Reading an antibody interface with a SpoVT-AbrB domain protein

Our target is a SpoVT-AbrB domain-containing protein from Oceanobacillus, and the sequence here may be just one domain of it. The site is a patch of strands and loops bordered by helices, and the binder is an antibody Fv.

The target sequence is: MIFLKKVRASDKSGIINLPKKERTKFGFEPGTLLEIHLKGKEIWIYHSGLDDKKNQRYVSTKGSITIPAEFRRLLGITEPTPLSLYVDIEKEAFILKKD

The starting heavy and light chains are: VH: QVQLVQSGAEVKKPGSSVKVSCKASGYRLISAPLHWVRQAPGQGLEWIGYIIPVFGTTEYNQKFKDKATITADESTNTAYMELSSLRSEDTAVYYCARSSPRLSYWGQGTLVTVSS VL: DIQMTQSPSTLSASVGDRVTITCSASSSLDGVHWYQQKPGKAPKLLIYTTSRLQSGVPARFSGSGSGTEFTLTISSLQPDDFATYYCHQAEVPPYTFGQGTKVEVK

Folding the sequences together gives this model.
Amino acid sequence: MIFLKKVRASDKSGIINLPKKERTKFGFEPGTLLEIHLKGKEIWIYHSGLDDKKNQRYVSTKGSITIPAEFRRLLGITEPTPLSLYVDIEKEAFILKKD
Amino acid sequence: QVQLVQSGAEVKKPGSSVKVSCKASGYRLISAPLHWVRQAPGQGLEWIGYIIPVFGTTEYNQKFKDKATITADESTNTAYMELSSLRSEDTAVYYCARSSPRLSYWGQGTLVTVSS
Amino acid sequence: DIQMTQSPSTLSASVGDRVTITCSASSSLDGVHWYQQKPGKAPKLLIYTTSRLQSGVPARFSGSGSGTEFTLTISSLQPDDFATYYCHQAEVPPYTFGQGTKVEVK
Repeated sequence: MIFLKKVRASDKSGIINLPKKERTKFGFEPGTLLEIHLKGKEIWIYHSGLDDKKNQRYVSTKGSITIPAEFRRLLGITEPTPLSLYVDIEKEAFILKKD
Repeated sequence: QVQLVQSGAEVKKPGSSVKVSCKASGYRLISAPLHWVRQAPGQGLEWIGYIIPVFGTTEYNQKFKDKATITADESTNTAYMELSSLRSEDTAVYYCARSSPRLSYWGQGTLVTVSS
Repeated sequence: DIQMTQSPSTLSASVGDRVTITCSASSSLDGVHWYQQKPGKAPKLLIYTTSRLQSGVPARFSGSGSGTEFTLTISSLQPDDFATYYCHQAEVPPYTFGQGTKVEVK
């Protein structure tokens, strides 16, 4: 797990931007459906399986993704909440943590 | 399991058009971009373009911008590529391929032969 | 457009040989992908992002390189490996392929 940067989710939509270099490396191109999974206090973002699952979100045309409102409520994430963005190269995933 | 099954071979006259289908099973077409690639006889692979079905947007190799039209029908889980104003140099095998995470799932190919 | 130039165009080899195929890009790339194609079949992804082995691909296949120079290596050629190999870039449209390298029996 490698630290990338500090981020904040947008207040109304819960949108975060995925850094272009890393999302390109993982093949997270616009229109790709990603799985978003709450694992303890970590939010994991990775390629969806082929199954229909609850918390899947598309990469936007600008390379952003929406964090499910349920996860934001469970973790107490609002716009001023500082988040740390990490990557796992082997699992090809982005990980969000509260600071 | 993911499959992309394409329509059968076509023999066409110059100046006509053809519409090749690519039916997806084992996944929803709207979950990933879909690409089209061609291979002329004895030649290499050439990227034609893609569609992002969830957004309804396409991008084309400039070479094929006036030749190919890529569409998708979510209700039938099927993508299409129409080739217009066919010429003999359009004779090729045409492939569809899913881009999630890479071009790891390919259709079996559709031979389009353009001859007088 | 980014030109992808493979070398050699054709390679004669025997079972057990170490085979190396090179791919040169006209501009610097973060990575390339390698495909295997047999006659009458669709291409099959072997290696993605330069060096990552696709699931189900034998460990005798490997990839390396950076910038403009990339290689595909088969450490000990097997009968199933006689095929045509393509490098591919998916960073800058149009997403170009190399012209191919045919690996044939000596």

Numbering runs sequentially along each chain. All structures and outcomes here are computed from a model, and none is measured in an assay.

At the start, the first two heavy loops lie along target Glu29 to Leu33 and Tyr58 to Thr61. The third reaches target Glu29, His47 and Glu92, while light Arg52 pairs with target Glu90 and Glu92. Each variant is built on the best design so far, the current lead, and compared with it.

We begin with four heavy substitutions: Tyr27 to Asn, Phe55 to Asn, Arg98 to Asp and Pro101 to Asn. Tyr27 and Arg98 only graze target Leu50, Phe55 packs against target Gly31, Ser60 and Thr61, and Pro101 rests on target His47. Predicted affinity decreases sharply, so the starting design stays. The model cannot place this variant with confidence. Losing an aromatic ring and a rigid proline at the interface may matter, but we cannot separate the four effects.

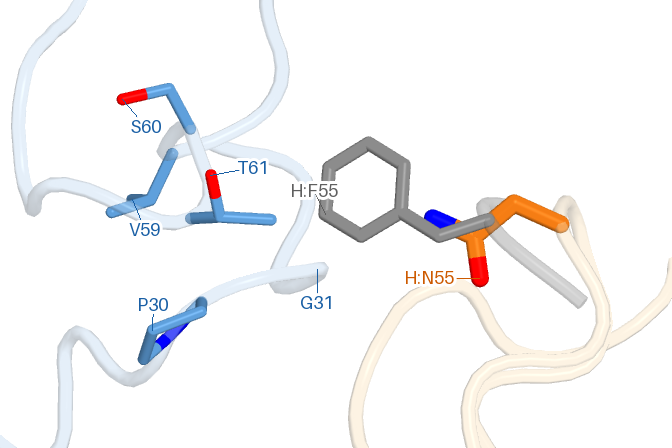
Heavy Phe55 to Asn, laid onto the earlier pose beside target Pro30, Gly31 and Val59 to Thr61, with the old side chain gray, the new one orange and the target blue. Throughout, dashed lines are the polar contacts of just the one model drawn; the text counts only contacts that most of the models share.

Next is light Ala90 to Lys, in the third light loop, where alanine makes no steady contact. The short version: likely better binding, and this becomes the current lead. The lysine forms a salt bridge with target Glu29, and neighboring light Glu91 now packs on target Thr24. A long, positive side chain plausibly helps by reaching an acid that alanine cannot.

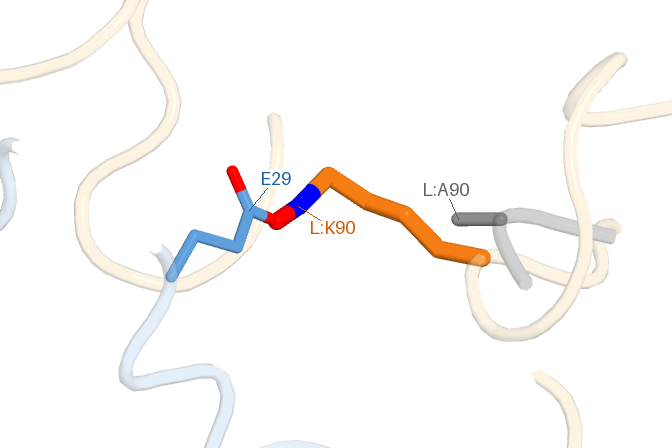
Light Ala90 to Lys, with target Glu29.

Now we pair heavy Pro33 to Ser with light Tyr48 to Val. In the current lead, the proline packs on target Gly31, and the tyrosine, a framework residue, brushes target Glu92. Swapped in, the pair is predicted to impair binding, and we leave it behind. Ser33 hydrogen bonds to target Glu29, while Val48 still barely reaches Glu92. The new bond may not repay the loss of proline's packing and stiffness, though the valine could also be responsible.

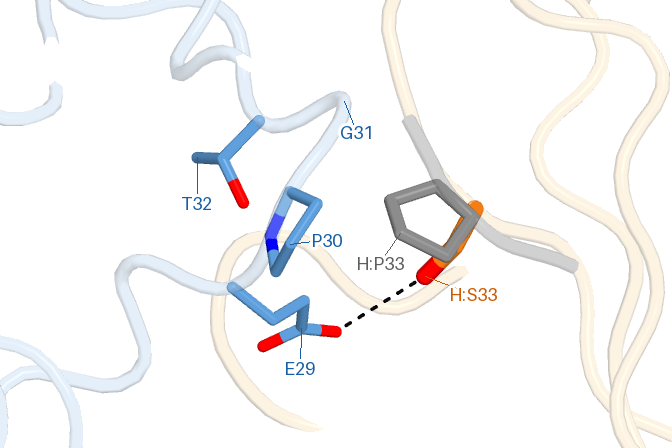
Heavy Pro33 to Ser, with target Glu29 through Thr32.

Consider light Tyr48 to Lys with light Lys90 to Asn. The tyrosine skims target Glu92, and the old lysine bridges to target Glu29. Modelled affinity is maintained, and the current lead stands. Lys48 makes a salt bridge with Glu92, while Asn90 only grazes target Thr24 and Glu29. One ion pair may be compensating for the other.

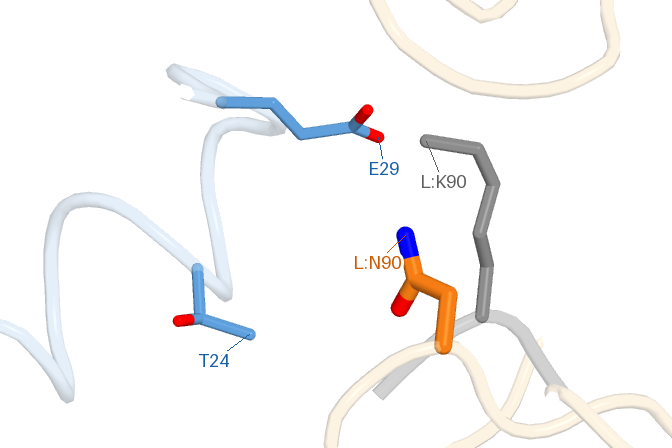
Light Lys90 to Asn, with target Thr24 and Glu29.

Another variant combines light Ser51 to Asn, at a position without steady contact, and light Lys90 to Ser, again at the partner of target Glu29. In short, likely no change in binding, and neither is kept. Neither new residue holds a contact, but light Tyr48 now packs on and hydrogen bonds to target Glu92, while the third heavy loop loses contacts with target His47. These shifts do not clearly explain the tie, but the Glu29 bridge appears dispensable in some settings.

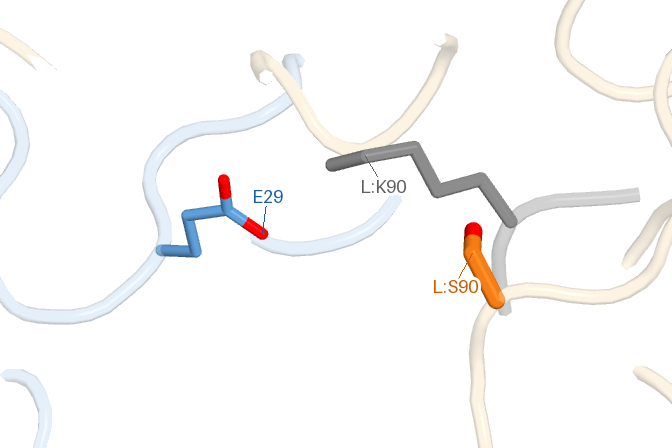
Light Lys90 to Ser, with target Glu29.

We turn to heavy Ser31 to Asn, in the first heavy loop. The serine packs on target Leu33, shares a backbone-to-backbone hydrogen bond with it, and also bonds to target Asp51. This substitution does not appreciably alter predicted binding, so serine stays. Asparagine keeps both Leu33 contacts and bonds to target Tyr58 in place of Asp51, apparently an even exchange.

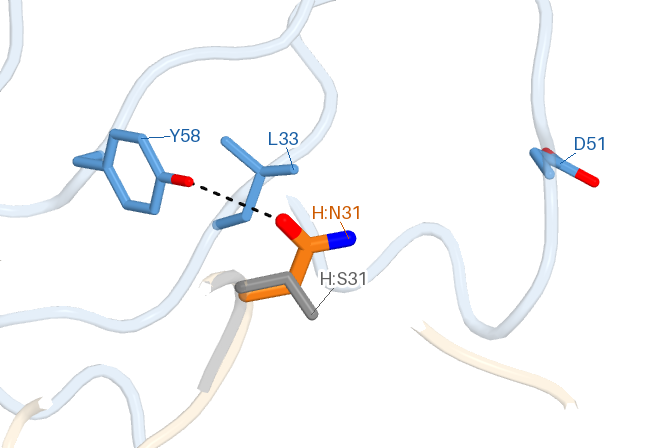
Heavy Ser31 to Asn, with target Leu33, Asp51 and Tyr58.

Heavy Ser31 to Ile tests those same contacts with target Leu33 and Asp51. Computed affinity holds level, and the current lead is unchanged. Isoleucine preserves the Leu33 contacts and packs on Asp51 without bonding to it. The backbone hydrogen bond needs no particular side chain, which probably explains the tolerance.

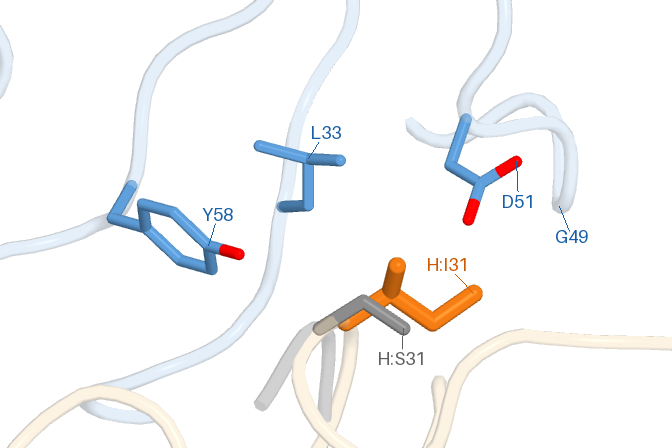
Heavy Ser31 to Ile, with target Leu33, Gly49, Asp51 and Tyr58.

In the third heavy loop, we take heavy Ser99 to Tyr with heavy Leu103 to Ile. The serine now only grazes target Glu29, and the leucine has no steady contact. The upshot is likely better binding, and both enter the current lead. Tyr99 still barely meets Glu29, but Ile103 packs on target His47, which heavy Ser100 and Pro101 release. Heavy Val54 also gains contact with target Gly31 as heavy Pro33 loses it. Isoleucine's earlier branch may suit the His47 surface, although the gain belongs to the pair.

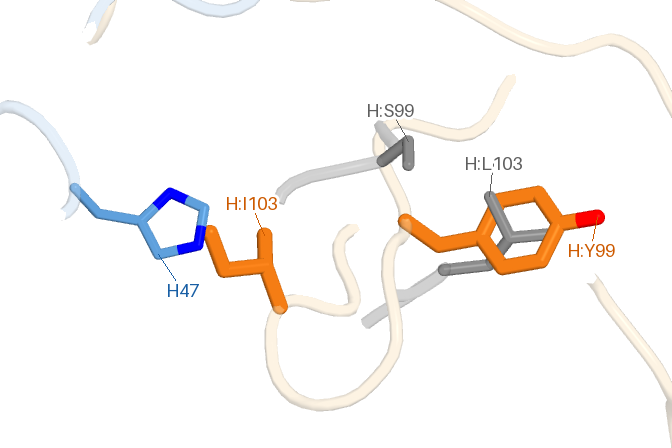
Heavy Ser99 to Tyr and Leu103 to Ile, with the old binder laid onto the new pose and target His47 drawn.

Then come heavy Arg28 to Ser and heavy Phe55 to Pro. The arginine lightly touches target Leu33 and Gln56, while the phenylalanine covers target Pro30, Gly31, Ser60 and Thr61. Together they are predicted to impair binding severely, and both are dropped. No reliable pose emerges. Proline cannot cover the same surface and may distort the loop. Both variants that remove the aromatic ring at heavy 55 have lost their pose, though neither changes it alone.

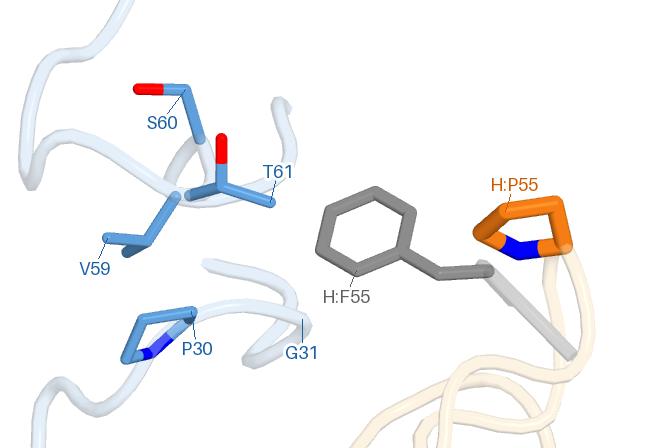
Heavy Phe55 to Pro, with target Pro30, Gly31 and Val59 to Thr61.

Light Tyr95 to Phe removes a hydroxyl from a third-loop residue with no steady target contact. Expected affinity is essentially unchanged, and we keep the tyrosine. Phenylalanine makes no contact either, so the target presumably has little use for that hydroxyl.

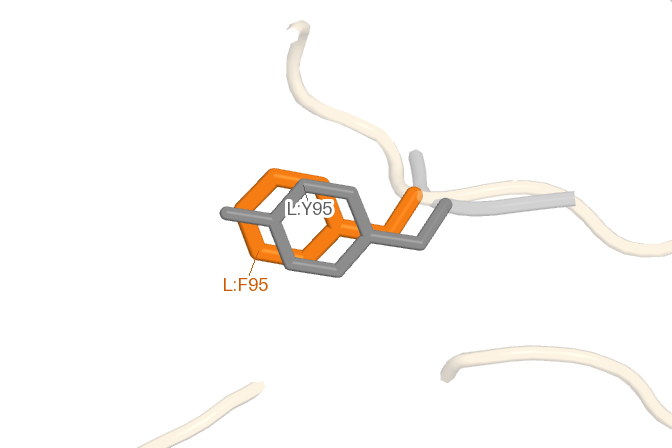
Light Tyr95 to Phe, with no target residue close enough to draw.

With heavy Ser31 to His, we return to the residue that packs on target Leu33 and bonds to its backbone. In brief, likely no change in binding, so the current lead stays. Histidine keeps both contacts and adds none, again suggesting that the backbone does much of the work here.

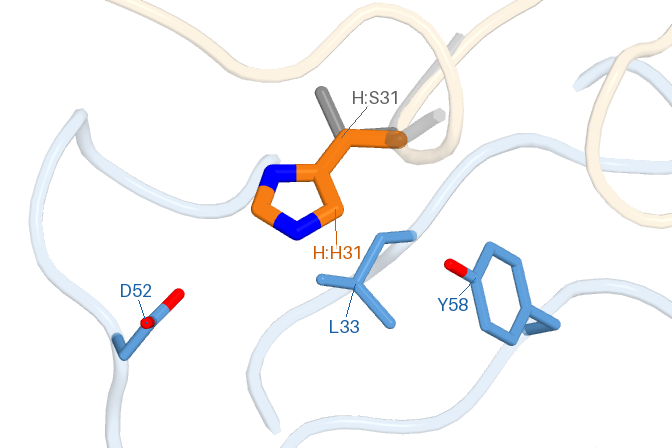
Heavy Ser31 to His, with target Leu33, Asp52 and Tyr58.

Now four heavy substitutions arrive together: Ser31 to Lys, Ile52 to Val, Phe55 to Tyr and Ser104 to Gln. Ser31 holds target Leu33, Ile52 packs on target Pro30, Phe55 covers target Pro30, Gly31, Ser60 and Thr61, and Ser104 has no steady contact. The set boosts predicted binding, and all four carry forward.

Lys31 keeps the Leu33 contacts, bonds to the backbone of target Gly49 and forms a salt bridge with target Asp52. Tyr55 retains the packing on Gly31, Ser60 and Thr61 and bonds to the backbone of target Val59. Val52 only brushes Pro30 and Gly31, Gln104 stays out of contact, and heavy His35 gains a hydrogen bond to target Glu29. Lysine and tyrosine are plausible contributors, since each adds polar contacts to an existing foothold, but neither is tested alone.

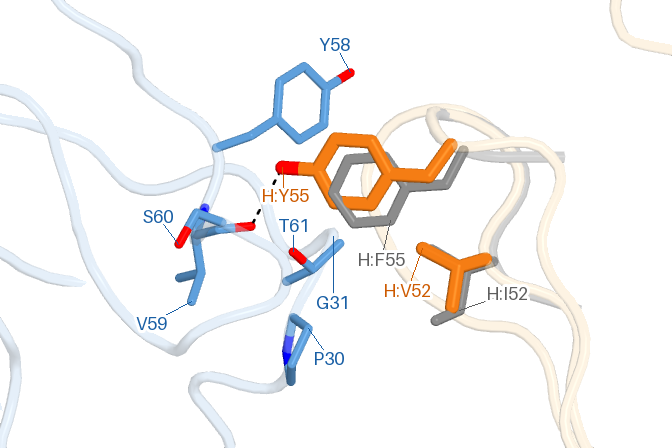
Heavy Phe55 to Tyr and Ile52 to Val, with target Pro30, Gly31 and Tyr58 to Thr61.

Next we combine heavy Tyr99 to Leu with light Gly31 to Val. The tyrosine skims target Glu29, and the glycine, in the first light loop, has no steady contact. Modelled affinity increases, and this becomes the current lead. Leu99 holds no target contact, while Val31 packs on target Lys25. Light Arg52 gains a bond to the backbone of target Ile89, and heavy His35 loses its bond to Glu29. Valine may help by meeting the hydrocarbon stem of Lys25, though the leucine could contribute indirectly.

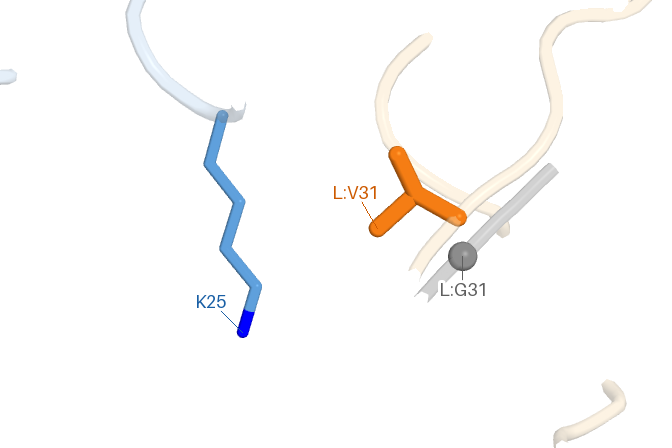
Light Gly31 to Val, with target Lys25.

Take heavy Pro33 to Arg with light Arg52 to Leu. The proline now packs on target Glu29. The old arginine, in the second light loop, bonds to the backbones of target Ile89 and Glu90 and forms a salt bridge with Glu90. The verdict is likely worse binding, so neither is kept. Arg33 packs on Glu29 and bonds to the backbone of target Pro30, but Leu52 offers only packing against Ile89 and Glu90. Heavy Lys31 also loses its bridge to target Asp52. The missing polar contacts are a plausible cause, and replacing the proline may add to the cost.

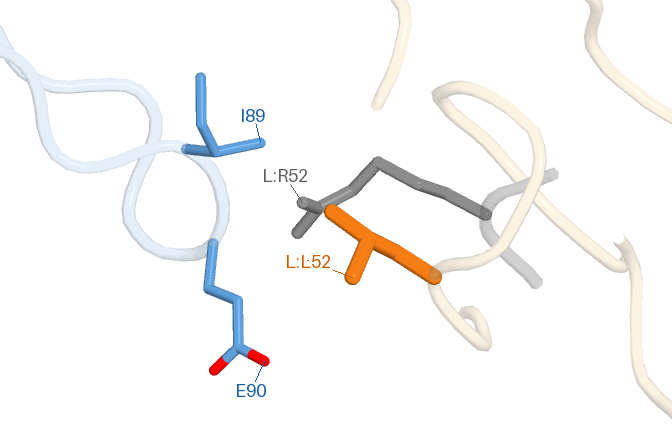
Light Arg52 to Leu, with target Ile89 and Glu90.

Here is heavy Arg102 to Leu with light Lys90 to Arg. Arg102 packs on target Glu92 and pairs with its charge, while Lys90 bridges to target Glu29. Swapped into the current lead, they greatly impair predicted binding and are discarded. Arg90 preserves the Glu29 bridge, whereas Leu102 packs on target His47 and Glu92 with no charge to offer. That points toward the lost Glu92 bridge, without excluding a cost from the bulkier Arg90.

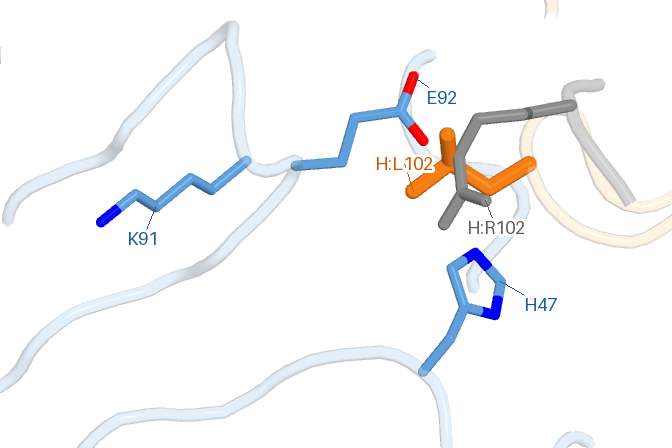
Heavy Arg102 to Leu, with target His47, Lys91 and Glu92.

We also try heavy Lys31 to Ile, heavy Ser100 to Gly, heavy Pro101 to Lys and light Tyr48 to Leu. Lys31 engages target Leu33, Asp52 and the backbones of Gly49 and Leu50. Ser100 grazes target Gly27 and His47, Pro101 packs on target Phe26 and Gly27, and Tyr48 brushes target Glu92. Predicted affinity falls steeply, and the current lead stands.

Ile31 keeps only the Leu33 contacts, Gly100 makes none, Lys101 packs on target Lys25 and Gly27, and Leu48 still just brushes Glu92. Light Arg52 gains a bridge to Glu92. Isoleucine matched serine earlier, so any cost at heavy 31 probably reflects losing lysine's extra bonds. Adding glycine and removing proline may also loosen the third heavy loop.

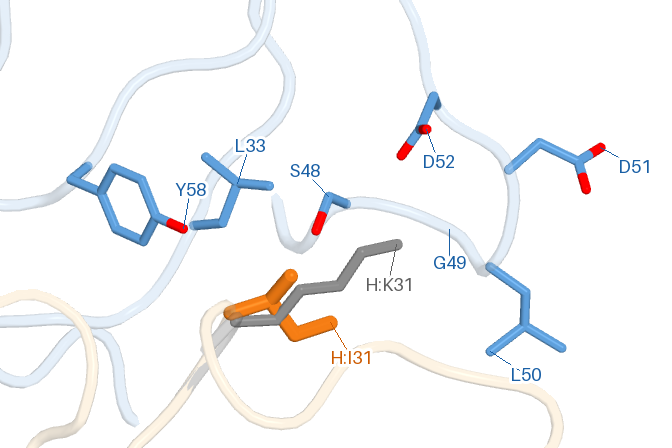
Heavy Lys31 to Ile, with target Leu33, Ser48 through Asp52, and Tyr58.

The best design overall is therefore the lead formed by heavy Tyr99 to Leu and light Gly31 to Val. Relative to the start, it carries heavy Lys31, Val52, Tyr55, Leu99, Ile103 and Gln104, plus light Val31 and Lys90. It is predicted to bind far better, with a confidently modelled interface.

Its sequences are: VH: QVQLVQSGAEVKKPGSSVKVSCKASGYRLIKAPLHWVRQAPGQGLEWIGYIVPVYGTTEYNQKFKDKATITADESTNTAYMELSSLRSEDTAVYYCARLSPRIQYWGQGTLVTVSS VL: DIQMTQSPSTLSASVGDRVTITCSASSSLDVVHWYQQKPGKAPKLLIYTTSRLQSGVPARFSGSGSGTEFTLTISSLQPDDFATYYCHQKEVPPYTFGQGTKVEVK

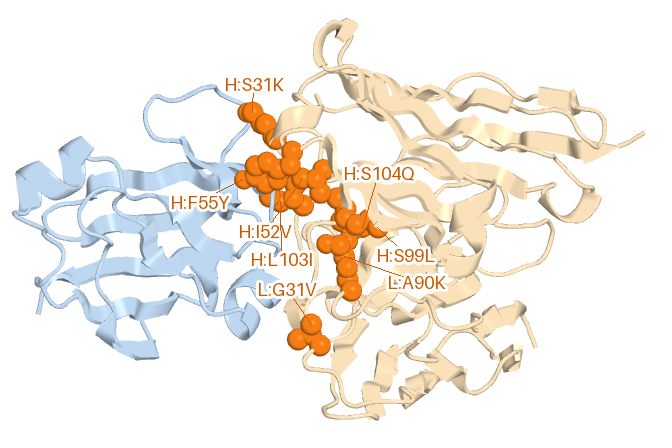
The final complex, with the target pale blue, the binder pale orange and side chains that differ from the start as orange spheres.

So what does this target want? The predictions favor long, positive side chains facing its acids: heavy Arg102 at Glu92, light Arg52 at Glu90, heavy Lys31 at Asp52 and light Lys90 at Glu29. Only light Lys90 improves the prediction as a lone substitution, and even it can be traded away alongside other changes.

They also favor keeping the backbone bond from heavy 31 to target Leu33, which survives varied side chains, and an aromatic ring at heavy 55 over target Gly31, Ser60 and Thr61, where tyrosine can also bond to Val59. Branched hydrophobic residues appear to suit heavy 103 against target His47 and light 31 against target Lys25.

On the evidence of combined substitutions, the predictions argue against putting leucine in place of heavy Arg102 or light Arg52, removing the aromatic ring at heavy 55, or replacing the prolines at heavy 33 and 101.